# Mutating a minibinder against a Frondihabitans methyltransferase

The target is methylated-DNA--protein-cysteine methyltransferase from unclassified Frondihabitans.

Target sequence: MQKTRLFPTSFVRHDSPVGALGIHTRSGSIIRVDIARGGVLPGEGLDDCPTALHDEARRQFDDYFAGKRDRFDLPLLQIGTPFQDEVWGALLRVACGETISYGELGHRVGRENGARAVGGAISANRIAILIPCHRVVGSDGRITGYTPGEGIETKRWLLRHEQEAFA

Starting binder: ELEIEFRRERGRDDRGRRDFTRYIAELERNGDGEGESIRANLQFAPRSPEEILEDLLAVAAENLSDDEVDAFRERFREFIRQ

Folding the sequences together gives this model.
Amino acid sequence: MQKTRLFPTSFVRHDSPVGALGIHTRSGSIIRVDIARGGVLPGEGLDDCPTALHDEARRQFDDYFAGKRDRFDLPLLQIGTPFQDEVWGALLRVACGETISYGELGHRVGRENGARAVGGAISANRIAILIPCHRVVGSDGRITGYTPGEGIETKRWLLRHEQEAFA
Amino acid sequence: ELEIEFRRERGRDDRGRRDFTRYIAELERNGDGEGESIRANLQFAPRSPEEILEDLLAVAAENLSDDEVDAFRERFREFIRQ
Repeated sequence: MQKTRLFPTSFVRHDSPVGALGIHTRSGSIIRVDIARGGVLPGEGLDDCPTALHDEARRQFDDYFAGKRDRFDLPLLQIGTPFQDEVWGALLRVACGETISYGELGHRVGRENGARAVGGAISANRIAILIPCHRVVGSDGRITGYTPGEGIETKRWLLRHEQEAFA
Repeated sequence: ELEIEFRRERGRDDRGRRDFTRYIAELERNGDGEGESIRANLQFAPRSPEEILEDLLAVAAENLSDDEVDAFRERFREFIRQ
């Protein structure tokens, strides 16, 4: 066996205006944020195992939903292909209250006709809200998809919140 | 024969208000033709180099021998001292 360590995952449930959030951590980074759909979180049945990082994440989420915080200072860790990583990194540059089109995001990561490929990378994001894939919209401003939570309704809520709570 | 490379990327959001830092570890094994990328996207926060190293290892170490973990740690510490 070549493995030298096992790094366990810890989980907490946190209520929010968009439904319960499932916040998963490993070692000192957030590795996943789920949003409940129909009141159900992926991993329902796990016992809460809060850490100091969970406490800080909960505090920052509360501040965000209360309109007191427009950006997160939390350690994130997500593994993907080099292309996925470029897309997720570019998303961190899109500020709260702003949006970007799939095509423009493709351009920023060096992919001129990359809207479809960008959409794939966005759907692969496991860290909802903190990696702000909800800020990507069609070139005409249309909201065309969102996997977490109640789908497009959750995305629309987050965008409206970001435009209105910080004005 | 594990090749280990680290990069550090700074960025700013579109409003230019806050920097964030990403630490990227790229691992590649000769002989099997497969490479591995381990990436961490860290927003600005007061974090020590050792905390960042342990986060990167949290993913990488499951596929590394003890000697390879030691090499990973030494290469990261060398990288950060620059």

Every structure and binding outcome here comes from computation, not experiment.

1. We begin with F20K+D55K, in the binder's second strand and first helix, and predicted binding is weaker. Neither this mutant nor the starting binder docks reliably, so contacts cannot tell us why.

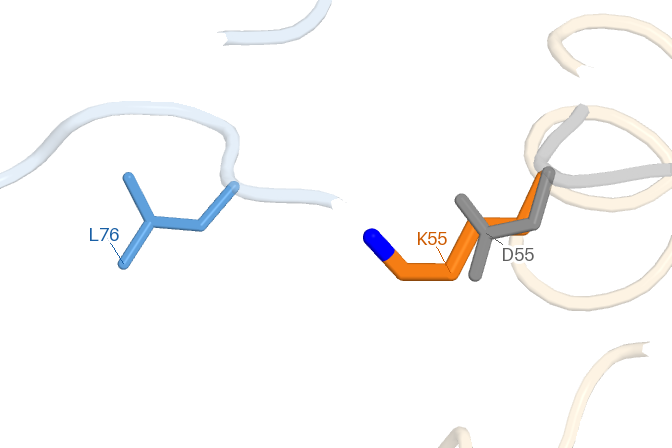
D55K near target L76, with the old side chain gray, the new one orange and target residues blue. Only one of the repeated predictions is pictured each time, with dashes for its possible hydrogen bonds; the text goes by what most predictions agree on, which may be fewer bonds.

2. The loop mutations R15Y+F44R underperform in silico. One trades a charge for a ring and the other does the reverse, but there is still no dependable complex to interpret.

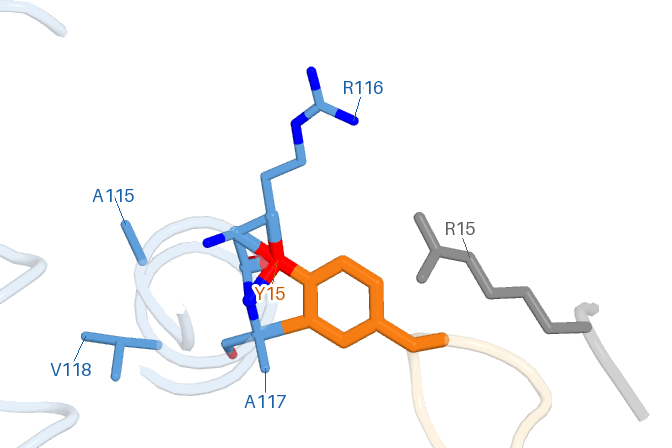
R15Y with target residues A115 to V118.

3. With Q43V+L57I+E62R, in a loop and the first helix, predicted affinity hardly moves. Placement remains uncertain, and the starting binder stays as the parent sequence.

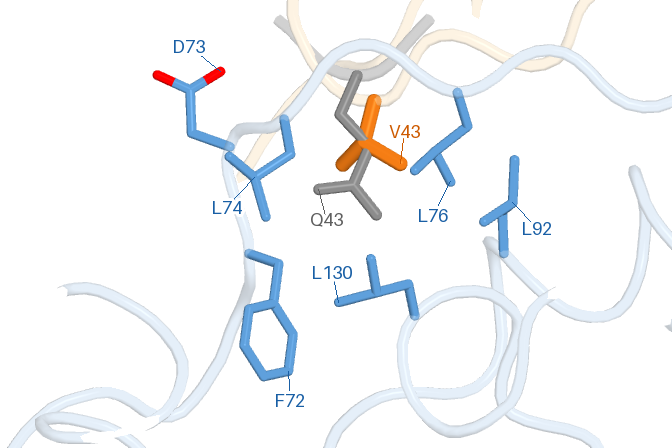
Q43V with target D73, L74 and L76.

4. For R39L+Q43V+A58S, predicted binding is far stronger, making this the parent sequence. The binder now has a defined position, with S58 on its first helix against target F7 and R26. L39, on the third strand, grazes target I79, G80 and D85, while V43 brushes target L74 and P75. Q43V brought no gain in the previous combination, which suggests that the other mutations matter, though neither is isolated.

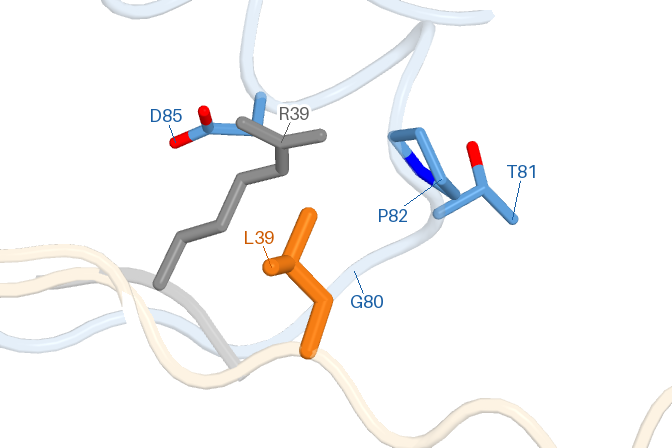
R39L with target G80, P82 and D85.

5. Next is R12Q+E54N+L57Y, and the modelled interface deteriorates sharply. The original residues, on the first strand and first helix, only skim target R93, F7 and S27. Such light contacts do not readily explain why reliable docking disappears.

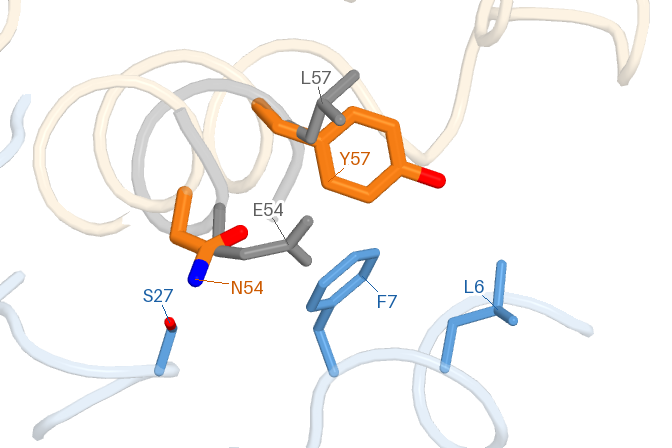
E54N+L57Y with target L6, F7 and S27.

6. R18Q+G35P+A40L outperforms the parent sequence in silico and replaces it. Loop residue 18 gives up a salt bridge to target D73 and hydrogen-bonds to the backbone of target F72. P35, in another loop, meets target P82, and third-strand L40 rests on target L77. The added nonpolar contact plausibly helps.

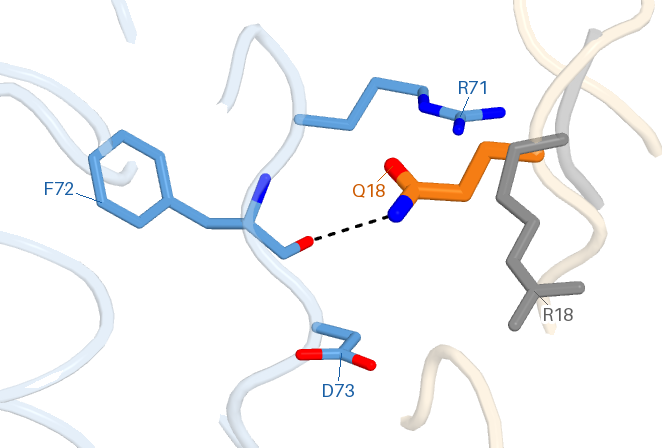
R18Q with target R71, F72 and D73.

7. Predicted affinity falls steeply with R22K+V59I+D66P. On the second strand, lysine loses arginine's hydrogen bond to the backbone of target G89 and its contact with target L92. I59 keeps valine's partners, while proline may disturb the second helix, so positions 22 and 66 are the likelier causes.

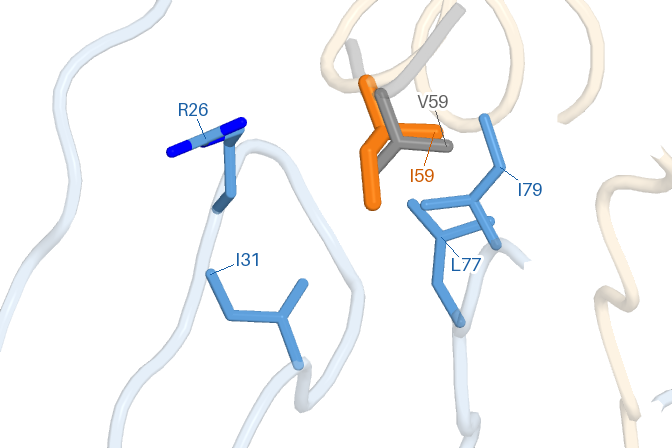
V59I with target R26, I31, L77 and I79.

8. D14N+N41I gives weaker predicted binding. Neutralizing loop residue 14 removes its salt bridge to target R108, although asparagine adds hydrogen bonds to target R93 and E98. On the third strand, I41 keeps its backbone bond to target L76 and adds packing there. The lost charge pair may outweigh these gains.

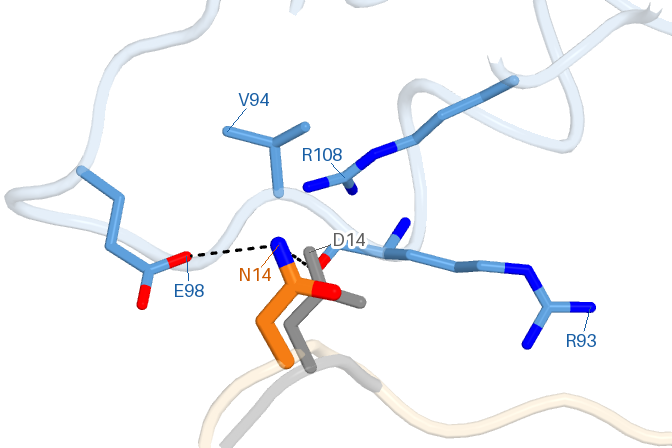
D14N with target R93, E98 and R108.

9. With G11M+I38V+N41A+F44G, the modelled interface improves, and all four mutations carry forward. First-strand M11 reaches target R93, where glycine had no lasting contact. V38 still lies on target I79, A41 retains the backbone bond to target L76, and loop residue 44 largely lets go of target D73. Binder R22 also gains a salt bridge to target E86. Smaller side chains may help the third strand settle, but the credit cannot be divided.

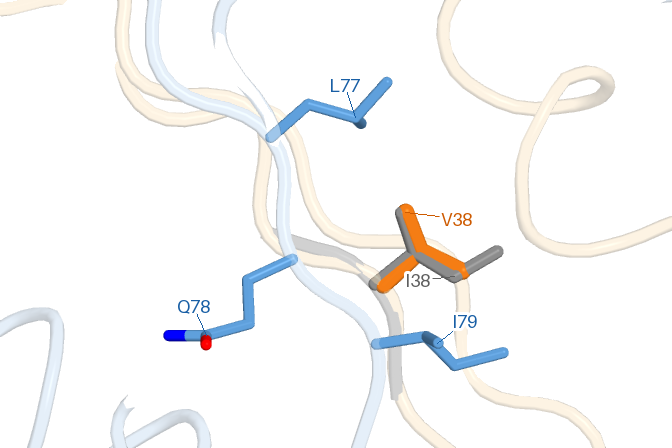
I38V with target L77, Q78 and I79.

10. The mutant Q18N+L39T+A41M+E62K underperforms in silico. The shorter N18 loses the bond to target F72, and T39 loses backbone pairing with target Q78 and packing against target W88. Reversing the charge at 62 breaks the salt bridge to target R26. M41 reaches target L92, apparently too little compensation.

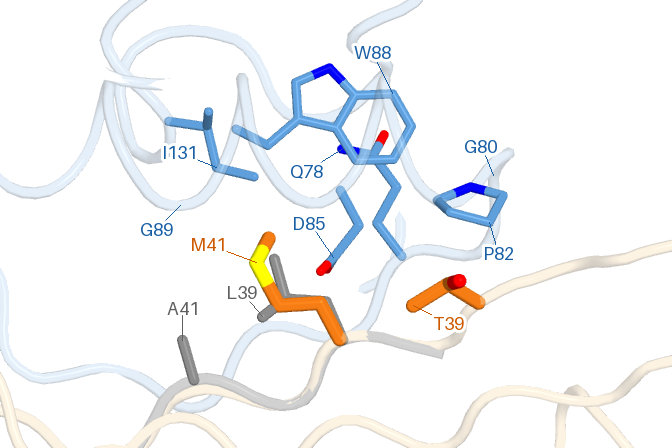
L39T+A41M with target Q78, D85 and W88.

11. Predicted affinity falls for R22Y+A41F. Tyrosine bonds to the backbone of target G89 but cannot replace the salt bridge to target E86, which binder R7 also loses. F41 adds packing against target L76 and L92. Charge pairing may be worth more here than aromatic bulk.

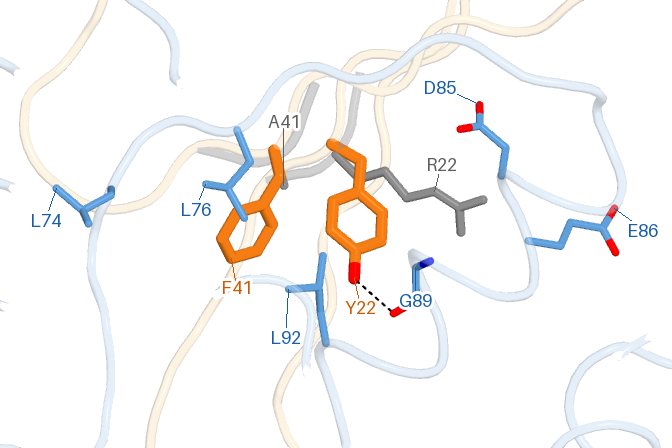
R22Y+A41F with target L76, E86, G89 and L92.

12. Q18R+L39R+S58A+V59I leaves predicted binding essentially unchanged and is not kept. R18 and A58 preserve the existing contacts, and I59 adds target R26 and I31. R39 forms salt bridges with target D85 and E86, but binder R7 and R22 lose theirs to that glutamate, so gains and losses may cancel.

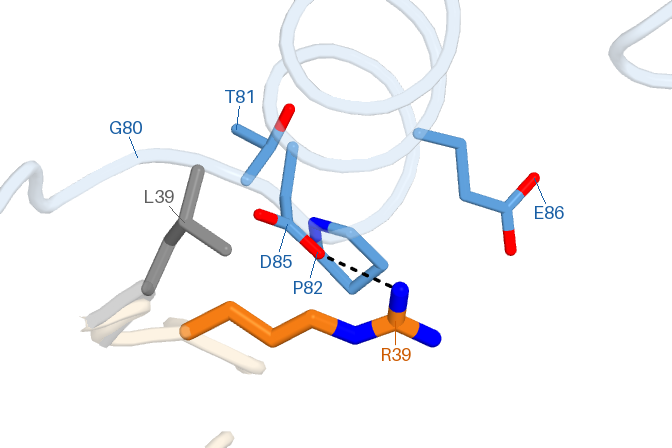
L39R with target P82, D85 and E86.

13. The modelled interface deteriorates with L42R+E62Y. Third-strand residue 42 no longer sits against target P75, and residue 62 exchanges its salt bridge to target R26 for packing on target K3. Each mutation removes a chemically well-matched pair, and either could be responsible.

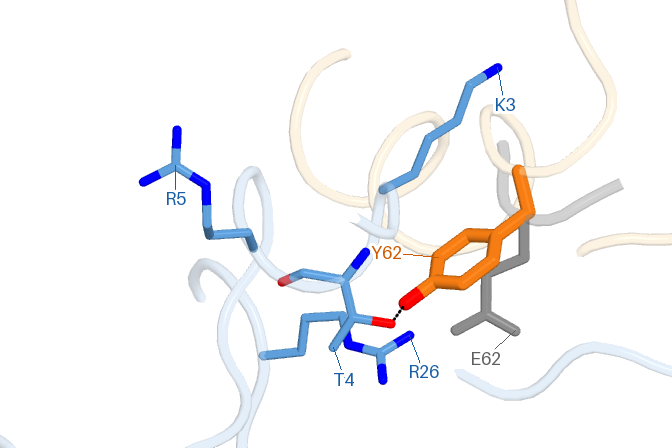
E62Y with target K3 and R26.

14. For L39Q+D55A, predicted affinity is about level, so the parent sequence stays. Q39 hydrogen-bonds to target D85 and E86, while alanine at 55 gives up hydrogen bonds to target S27, G28 and S29. The binder shifts position, perhaps trading one polar anchor for another.

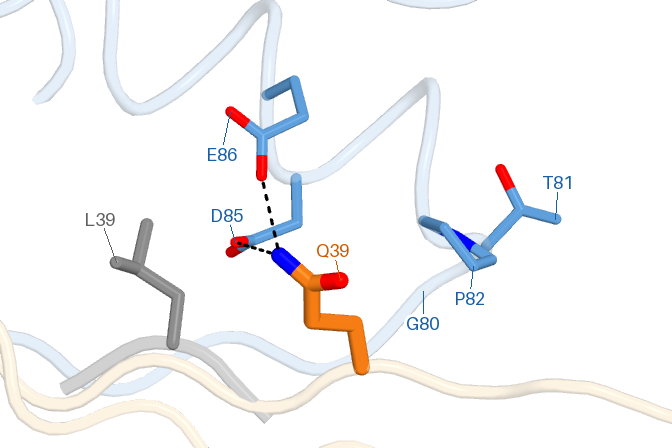
L39Q with target G80, P82, D85 and E86.

15. R12K+D13S+R22I+L40F makes predicted binding much weaker. Residues 12 and 13 loosen their hold on target R93, and I22 cannot form the salt bridge to target E86. F40 meets target L77, as leucine did. Binder R17 also loses contacts with target R71, suggesting a wider disturbance of that binder loop.

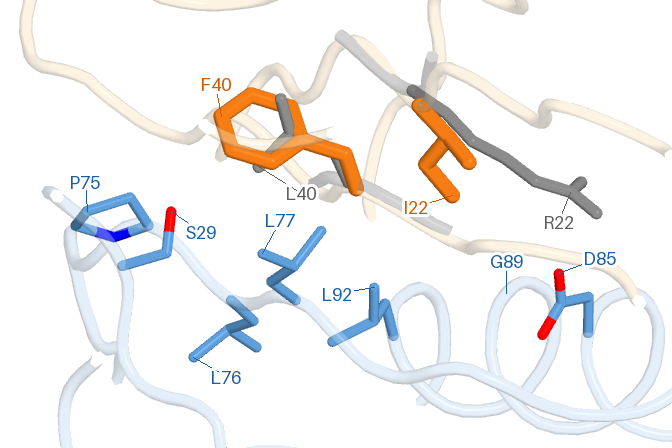
R22I+L40F with target L77, E86 and G89.

16. With E36L+L39Q, predicted affinity rises, and both mutations are kept. On the third strand, L36 only brushes target I79, where glutamate packed. Q39 retains backbone pairing with target Q78 and hydrogen-bonds to both the side chain and backbone of target D85. Unlike in mutant 14, binder D55 remains, which may let glutamine pay off, although E36L could also contribute.

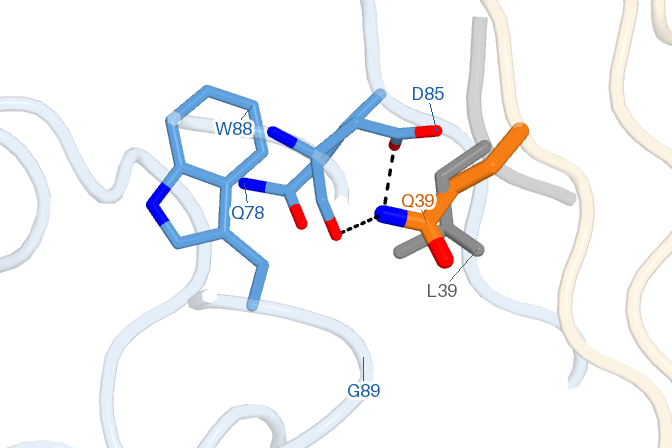
L39Q with target Q78, D85, W88 and G89.

Mutant 16 is the best design overall, with far stronger predicted binding than the start. It carries G11M+R18Q+G35P+E36L+I38V+R39Q+A40L+N41A+Q43V+F44G+A58S.

Final binder: ELEIEFRRERMRDDRGRQDFTRYIAELERNGDGEPLSVQLALVGAPRSPEEILEDLLSVAAENLSDDEVDAFRERFREFIRQ

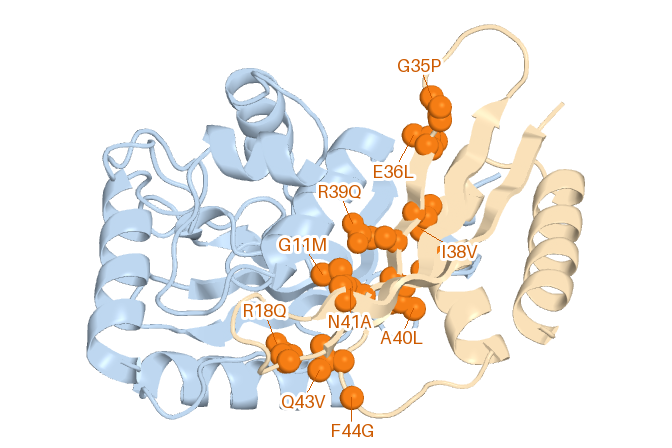
The final complex, with the target pale blue, the binder pale orange and side chains that differ from the start as orange spheres.

So what does this target want? The predictions favor a binder strand whose backbone, at positions 37, 39 and 41, pairs with target G80, Q78 and L76. Along that edge, nonpolar side chains at 35, 38, 40 and 42 cover target P82, I79, L77 and P75. Glutamine at 39 offers hydrogen bonds to target D85, and alanine suffices at 41.

Around that strand, they favor matched polar groups: binder R7 and R22 against target E86, D14 against target R108, and E62 against target R26. Binder Q18 reaches the backbone of target F72, and D55 bonds to target S27 through S29. Further packing comes from M11 on target R93, a small residue at 58 on target F7, and an aliphatic one at 59 on target L77 and I79.

The predictions argue against replacing binder R22, removing the negative charge at 14 or 62, putting arginine at 42 or proline in the second helix, and adding bulk at 41. Because every mutant combines several mutations, these preferences remain inferences.